# Designing a minibinder for a YscG family protein

The target, a YscG family type III secretion protein from Vibrionaceae, presents a helical surface on which greasy side chains lie among charged and polar ones. A binder has to cover the former without leaving the latter cut off from both water and partners. All structures and binding effects here are computed rather than measured, and they may be mistaken.

Target sequence: MNKEMHLLLAEVGLMATGIHRHQEAETIAEYLDSQGVEESVVAMIRALNLMNRGLYQEAHAFLEPLCASLPNLVSLAALAAGKAGLKSKAEYWLDIALKGSGEDQAFSMSFSQDLRSL

Starting minibinder, 68 residues: SKEEIIKYLEERLEKETNPKRKEGIEILIEYMKAKTQEEVDKAEKKLEDMDDPEFLDLIGILPQPPKN

This is the structural model for those sequences.
């Protein structure tokens, strides 16, 4: 199975969420899931698809149970919670992310500053 | 379905103006339409031979804030 080919298709799926082709983004996510692509990649497409539809609470509800086993989703859960107006949950996720890797930490610090200005 | 994805990729290819994205989309279409291992291997080799990290950097914009 070609990992690079599936990641390239995942990039197309993410682009589809950004240009509001939400059904096509979900179709790509379903296909990648069926092909055994990393769960966190599939989840990112689905969560961003929900958020780009304005469904922030739904995106957070989707991400929340996944964060225990897929810690690279924690920053996205924080964003979804913050956009949904769930400030306490957003702060909870950011605290976890700030203890994580450098990439997650950098995003979390930037988002934490934005959240404080709300 | 796989067919729906191919249809979308063909639509994106027609609208795409960036030459490297076009090349990547063309390779994806070839991969998705492949019916033999030889065709799969050919598409995978084309992707391996691409020297454009810009297209592959689209993953690096995650998590990008949604457009509001």
């Amino acid at each position: 199975m070609n990992k690079e080919m599936h990641l390239l298709l995942a990039e197309v799926g993410l682009m589809a969420t950004g240009i509001h082709r939400h059904q096509e983004a979900e179709t790509i996510a379903e296909y990648l899931d069926s092909q055994g692509v990393e769960e966190s990649v599939v989840a990112m497409i689905r969560a961003l698809n929900l958020m780009n539809r304005g469904l922030y609470q739904e995106a957070h509800a989707f991400l929340e149970p996944l964060c225990a086993s897929l810690p690279n989703l924690v920053s996205l859960a924080a964003l979804a919670a913050g956009k949904a107006g769930l400030k306490s949950k957003a702060e909870y996720w950011l605290d976890i992310a700030l203890k994580g890797s450098g990439e997650d930490q950098a995003f979390s610090m930037s988002f934490s500053q934005d959240l404080r200005s709300l | 379905s796989k067919e729906e994805i191919i249809k979308y990729l063909e639509e994106r290819l027609e609208k795409e103006t960036n030459p490297k994205r076009k090349e990547g989309i063309e390779i994806l279409i070839e991969y998705m339409k492949a019916k033999t291992q030889e065709e799969v291997d050919k598409a995978e080799k084309k992707l391996e031979d691409m020297d454009d990290p810009e297209f592959l950097d689209l993953i690096g914009i995650l998590p990008q804030p949604p457009k509001n």

Each step changes the baseline, the best design so far, and is compared with it. Changes are carried forward only if the variant improves on the baseline. Residues belong to the binder unless marked as the target's.

## Step 1: R12P, E44R, I59G

R12 in helix 1 contacts target I19, E44 in helix 3 meets target N2, and loop residue I59 lies against target E11. Together the changes are predicted to destabilize the complex greatly. No reliable pose emerges, so the cause is uncertain, though proline may disrupt helix 1.

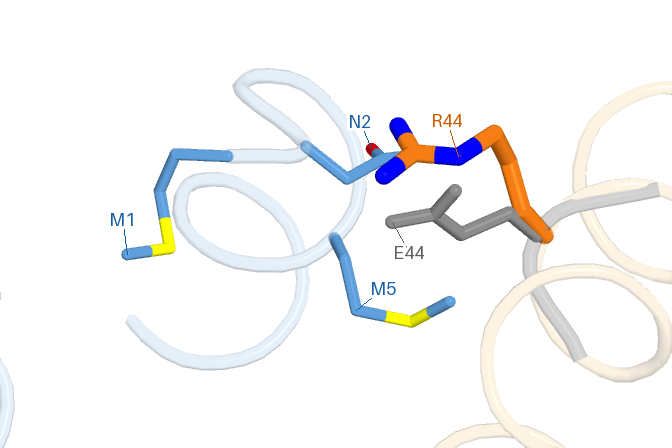
E44R overlaid on the baseline pose near target M1, N2 and M5, with the old side chain gray, the new one orange and target residues blue. Each close-up shows one of several predicted models, with close polar atoms joined by dashes; some don't hold up in repeat predictions, and the text doesn't count them.

## Step 2: R12L, E54F, L56K

R12 rests on target I19. In the loop, E54 has no consistent partner and L56 grazes target E11. The variant is a better predicted binder and becomes the baseline.

The pose shifts, and F54 lies against target E4, L7, L8 and E11, while L12 and K56 only brush the target. Elsewhere, Y31 gains a hydrogen bond to target H6, K2 reaches target Y31, and E44 reaches target M1. A ring plausibly suits this patch of leucines and glutamates better than another acid, although no change is tested alone.

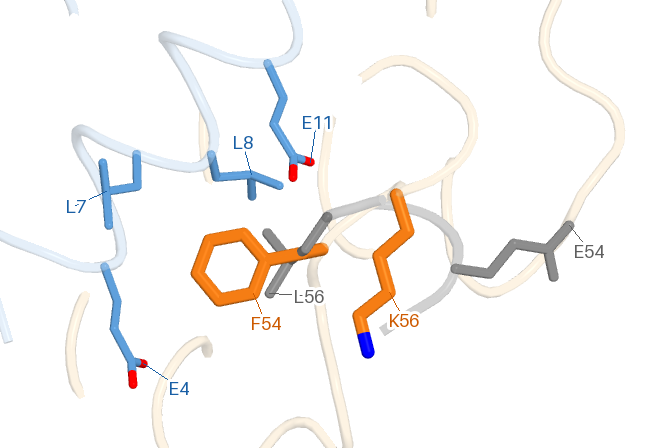
E54F and L56K near target E4, L7, L8 and E11, with the old binder overlaid on the new pose.

## Step 3: Y8F, L47Y, Q64P

Y8 in helix 1 contacts target A16, R21, E24 and I28, and L47 in helix 3 meets target E4 and M5. The loop backbone at Q64 hydrogen-bonds to target H20 and N52. The combination is computed to be unfavorable. In a shifted pose, F8 keeps its neighbors and Y47 adds target L8, but P64 loses the hydrogen bonds, perhaps because proline restricts the backbone and lacks an amide hydrogen.

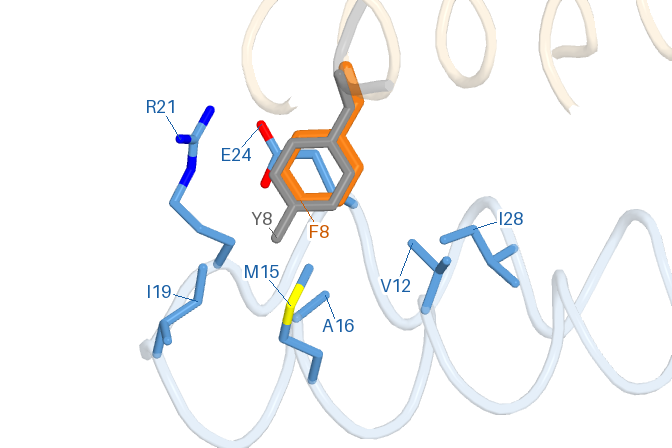
Y8F among target residues including A16, R21, E24 and I28.

## Step 4: K2R, L12R, F54D

In helix 1, K2 contacts target Y31 and L12 skims target V12, while F54 covers target E4, L7, L8 and E11. The result is a far poorer predicted binder. The pose moves and R2 hydrogen-bonds to target Y31, but D54 holds no lasting contact. Aspartate probably covers the leucines poorly and is repelled by the glutamates.

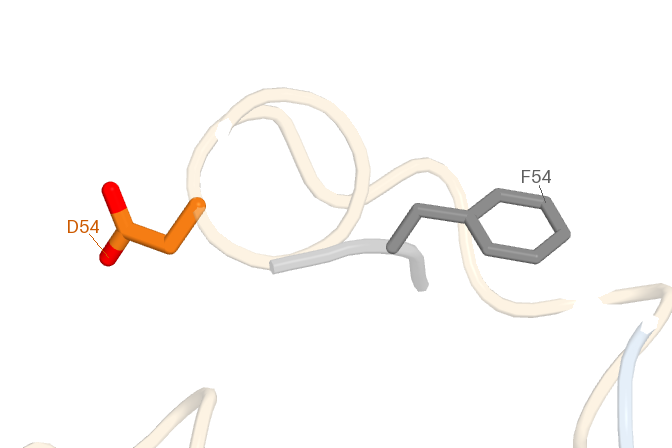
F54D, with the old binder overlaid on the new pose and no target residue near enough to draw.

## Step 5: E4D, A43V, F55S

E4 in helix 1 grazes target T27, and A43 in helix 3 grazes target M5. Loop residue F55 contacts target L8, E11 and V12. These changes are computed to be strongly unfavorable. V43 settles against target M5, while S55 retains only a backbone hydrogen bond to target E11. Losing the ring is a likely cost, as is the loss of Y31's bond to target H6.

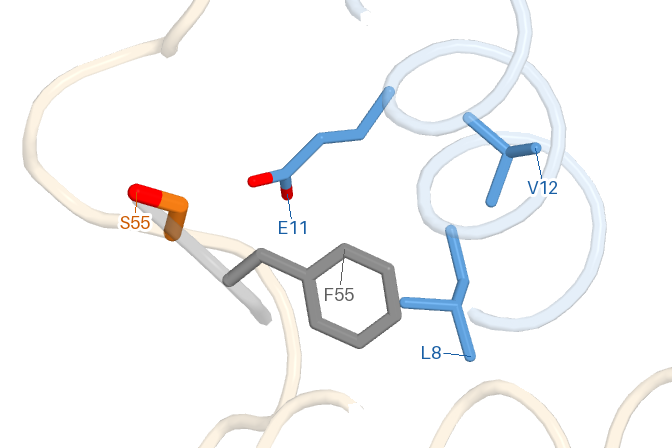
F55S beside target L8, E11 and V12.

## Step 6: E44N

E44 lies against target M1 and N2. Predicted binding is essentially unchanged, so the baseline keeps E44. N44 still contacts target M1 and hydrogen-bonds to target N2, suggesting that a neutral polar group can stand in for the charge.

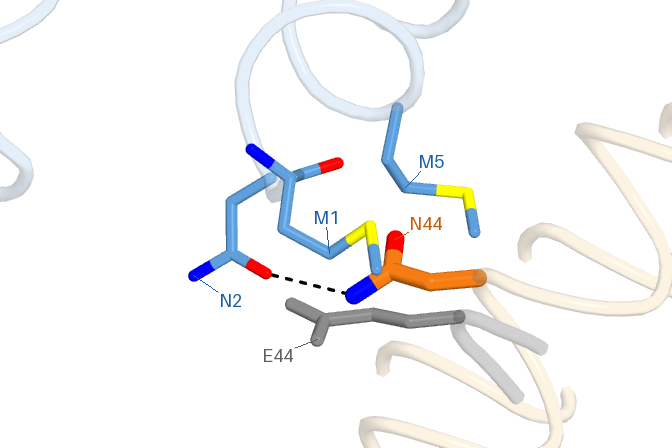
E44N beside target M1, N2 and M5.

## Step 7: Y8F, E44V, F55Y

Y8 contacts target A16, R21, E24 and I28; E44 meets target M1 and N2; and F55 covers target L8, E11 and V12. The set is predicted to destabilize the complex. F8 keeps the same partners, but V44 makes only glancing contacts, and Y55 loses target V12 and the backbone bond to target E11. Any of the changes could contribute.

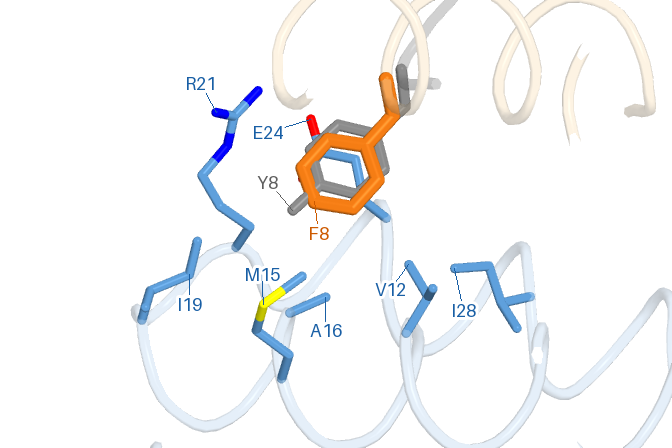
Y8F with nearby target residues, including A16, R21, E24 and I28.

## Step 8: K2Y, E11W, L12W

Along helix 1, K2 meets target Y31, E11 forms a salt bridge with target R21, and L12 brushes target V12. This variant is a much poorer predicted binder. It adopts a different pose, with W11 on target T27, E30 and Y31, W12 on target E24 and T27, and Y2 unengaged. The bulky rings and missing salt bridge may disfavor the earlier arrangement.

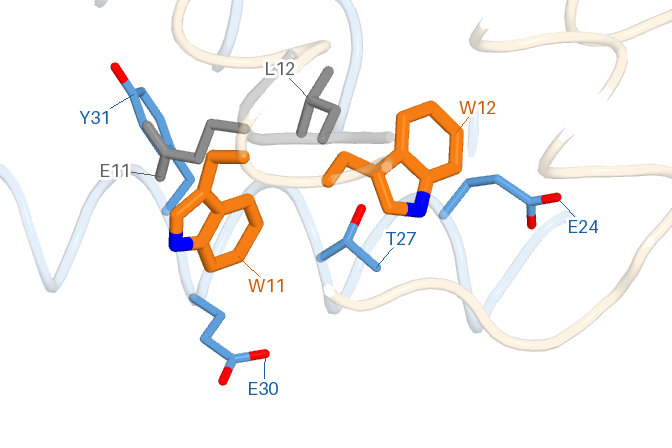
E11W and L12W near target E24, T27, E30 and Y31, with the old binder overlaid on the new pose.

## Step 9: K2R, E44I, F54D

K2 contacts target Y31, E44 meets target M1 and N2, and F54 spans target E4, L7, L8 and E11. The computed effect is very unfavorable. There is no dependable pose to interpret, but K2R and F54D also occur in step 4, again consistent with an acid being unsuitable at position 54.

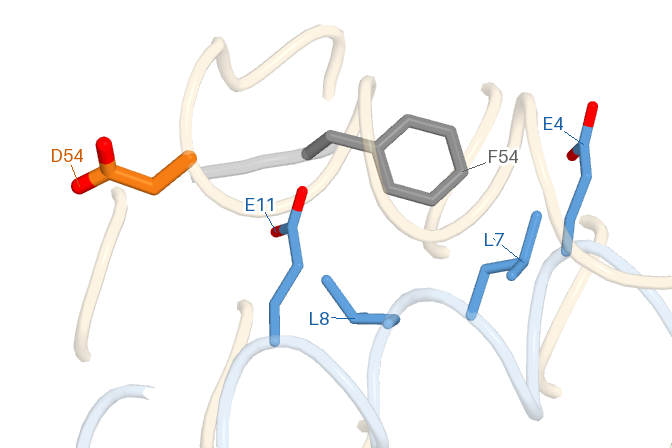
F54D overlaid on the baseline pose near target E4, L7, L8 and E11.

## Step 10: E44V

The glutamate against target M1 and N2 becomes valine, with no accompanying change. This is predicted to destabilize the complex substantially. V44 only skims target N2 and M5, while K2 loses target Y31 and F54 loses target L7. Since asparagine is tolerated, the missing feature is probably polarity. The penalty is milder in step 7, which includes E44V, so effects seem not to add simply.

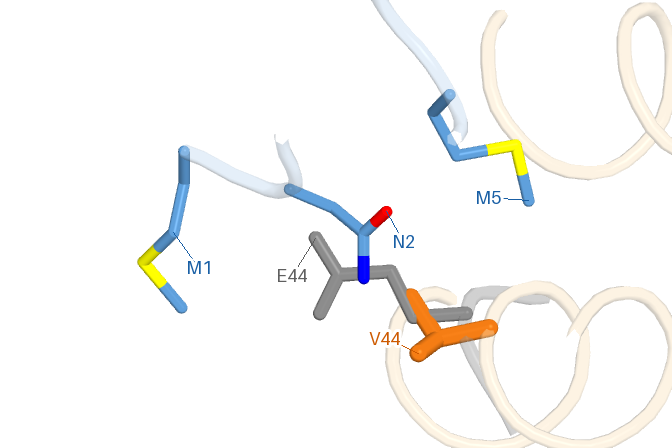
E44V beside target M1, N2 and M5.

## Step 11: E11D

E11, the salt-bridge partner of target R21, is shortened by one methylene. The change is computed to be highly unfavorable. D11 still forms the bridge, so the contacts do not explain the result.

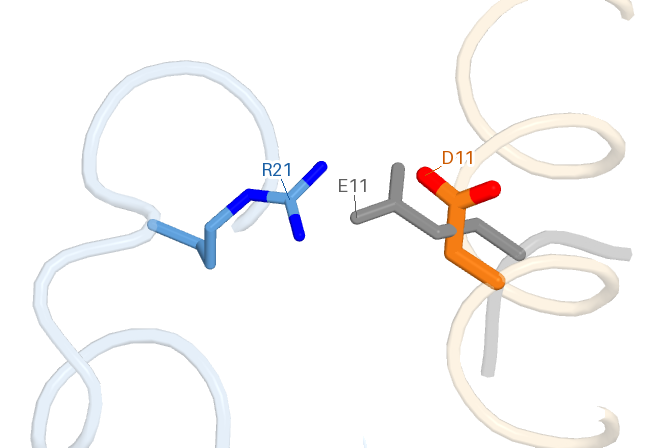
E11D beside target R21.

## Step 12: E48V

E48 in helix 3 rests against target M1. Valine here gives a poorer predicted binder. V48 merely grazes target E4, K2 loses target Y31, and F54 loses target L7 and E11. The longer glutamate may help seat the binder so that these other contacts form.

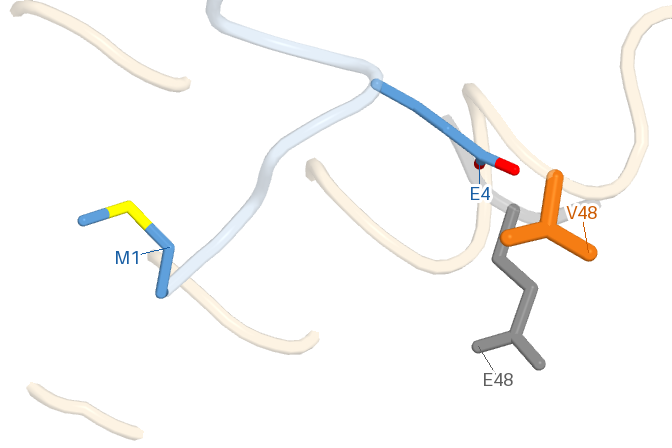
E48V beside target M1 and E4.

## Step 13: I5A, M32F, P65M

I5 in helix 1 fits against target T27, I28 and Y31, and M32 in helix 2 also meets target Y31. Loop residue P65 brushes target H20, N52 and Y56. The changes are predicted to destabilize the complex severely. No trustworthy pose results. Alanine may leave a gap at position 5, but its effect is not isolated.

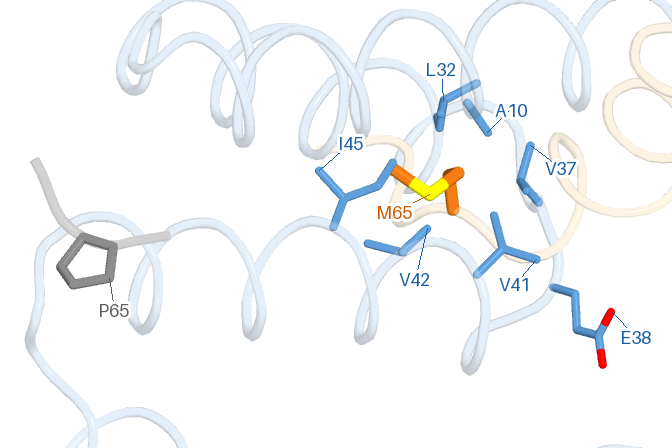
P65M overlaid on the baseline pose, with target residues including L32, V37, V41 and I45.

## Step 14: L58Y

Loop residue L58 makes only light contact with target E11. Tyrosine is predicted to stabilize the complex and joins the baseline. Y58 lies against target E11 and L14 and hydrogen-bonds to that glutamate. Y8 also gains target V12, and P65 gains target G54 and Y56. Tyrosine likely suits this mixed surface by offering both a ring and a hydrogen-bond donor.

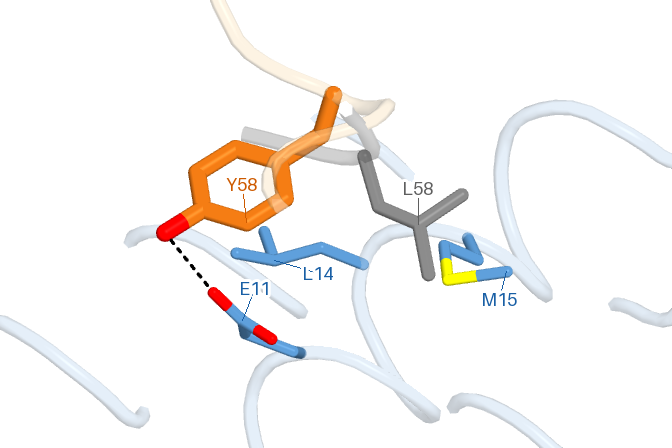
L58Y beside target E11, L14 and M15.

## Step 15: I5M, Y31W, P63G

I5 contacts target T27, I28 and Y31. The binder's own Y31, in helix 2, meets target M5 and hydrogen-bonds to target H6, while loop residue P63 rests on target M51, N52 and L79. The variant is a far poorer predicted binder. As the pose shifts, the new methionine misses target T27, W31 lacks the hydrogen bond, and G63 only grazes target L115. Each loss could matter.

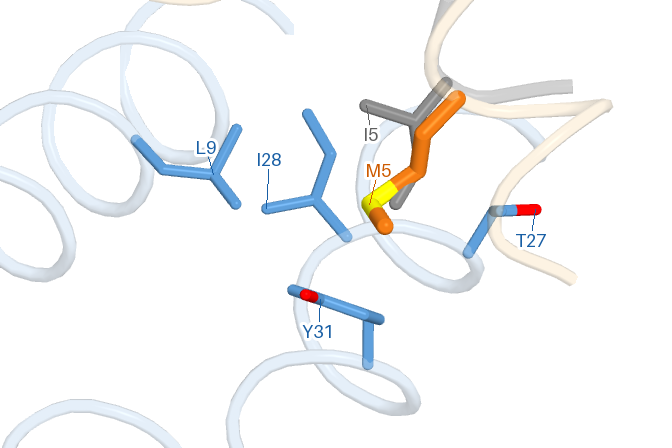
I5M beside target L9, T27, I28 and Y31.

## Step 16: E4I

E4 in helix 1 just reaches target T27. The change is computed to be favorable and is kept in the baseline. I4 sits firmly against that threonine, plausibly covering its methyl group. Y8 loses target I28, but K15 is no longer close to target R21, which may ease repulsion between positive charges.

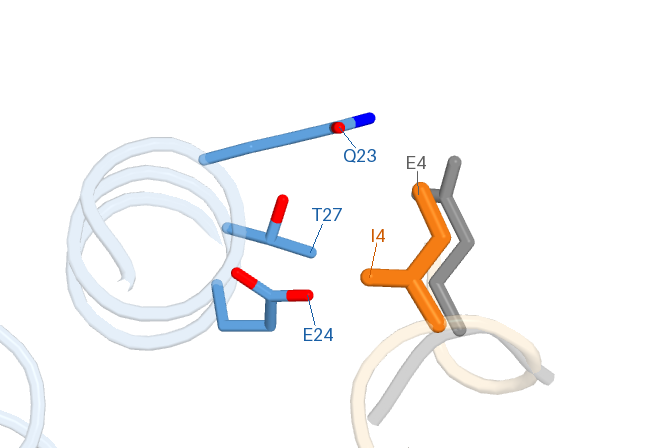
E4I beside target Q23, E24 and T27.

## Step 17: D57F

Loop residue D57 lightly touches target R116. Phenylalanine is predicted to destabilize the complex. F57 contacts target E11, V12 and M15, but Y58 loses its hydrogen bond to target E11. The added ring may compete for a surface that its neighbors already occupy.

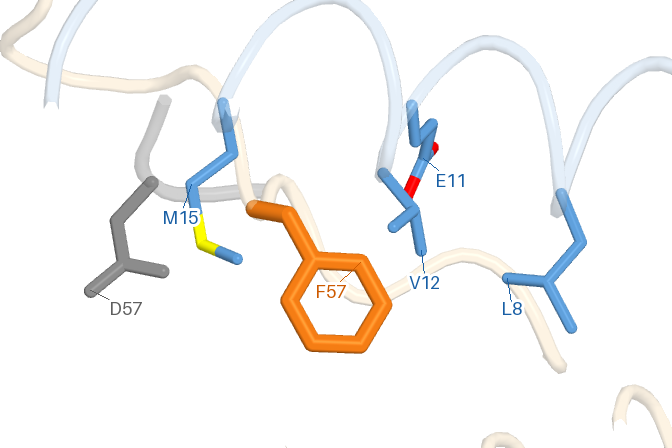
D57F near target L8, E11, V12 and M15, with the old binder overlaid on the new pose.

## Step 18: I5Y

I5 nestles against target T27, I28 and Y31. Its replacement by tyrosine is computed to be strongly unfavorable. The binder cannot be placed reliably, so poor fit of the larger ring is only a possible explanation.

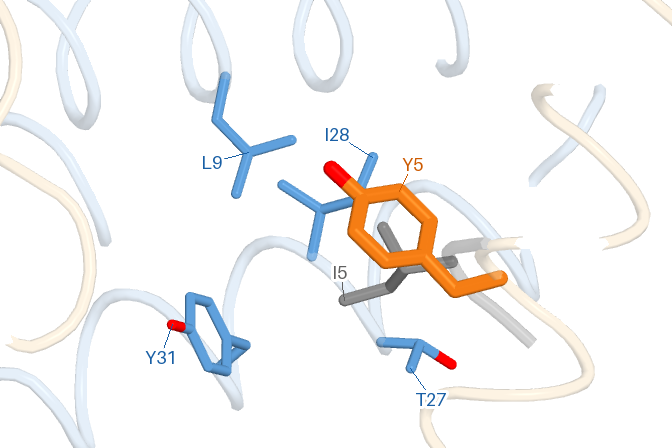
I5Y overlaid on the baseline pose near target L9, T27, I28 and Y31.

## Step 19: I5V

The same isoleucine, against target T27, I28 and Y31, is trimmed by one carbon. A much poorer predicted binder results. The pose shifts, V5 no longer reaches target Y31, and Y58 loses its bond to target E11. With smaller, larger and more flexible replacements all faring badly, alone or in combination, this site appears to favor isoleucine's particular shape.

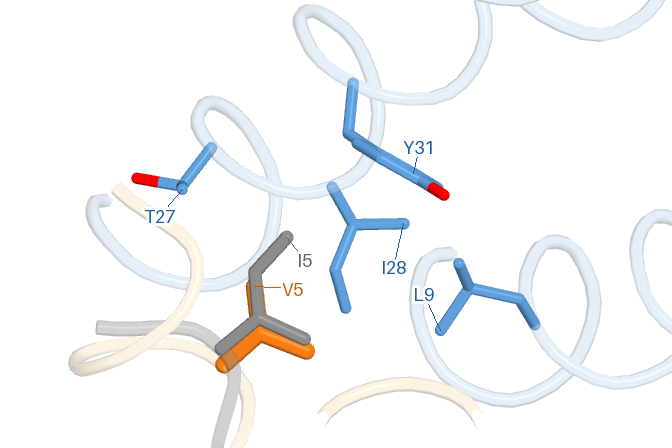
I5V beside target L9, T27, I28 and Y31.

## The final design: E4I, R12L, E54F, L56K, L58Y

The best design is the baseline from step 16, which also carries the changes of steps 2 and 14. It is a far better predicted binder than the start, with a confidently modelled interface.

Final sequence: SKEIIIKYLEELLEKETNPKRKEGIEILIEYMKAKTQEEVDKAEKKLEDMDDPFFKDYIGILPQPPKN

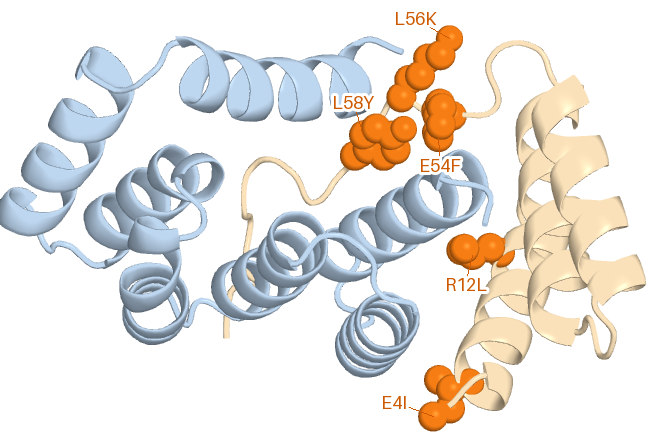
The final complex, with the target pale blue, the binder pale orange and side chains that differ from the start as orange spheres.

## What this target wants from a binder

On helix 1, the predictions favor isoleucine at position 5 against target T27, I28 and Y31, and another at position 4 against target T27. They prefer glutamate to aspartate at position 11, opposite target R21. Y8 covers target V12, A16, R21 and E24, though its hydroxyl is never tested alone.

Near the target's N terminus, the modelled interface places I27, L28 and L47 around target M5, with Y31 bonded to target H6. Position 44 favors a polar side chain, glutamate or asparagine, beside target N2, and position 48 favors glutamate over valine.

In the loop, the favored design sets aromatic rings around target E11: F54 toward target L7 and L8, F55 toward target V12 and M15, and Y58 hydrogen-bonded to the glutamate itself. P63 and the Q64 backbone hold the tail near target N52.

The predictions argue against resizing I5, valine at 44 and an extra ring at 57. Less directly, combined changes count against aspartate at 54, serine at 55, proline at 12 or 64, and tryptophans at 11 and 12. Added hydrophobic bulk appears to help where it builds on a weak contact and leaves existing hydrogen bonds intact.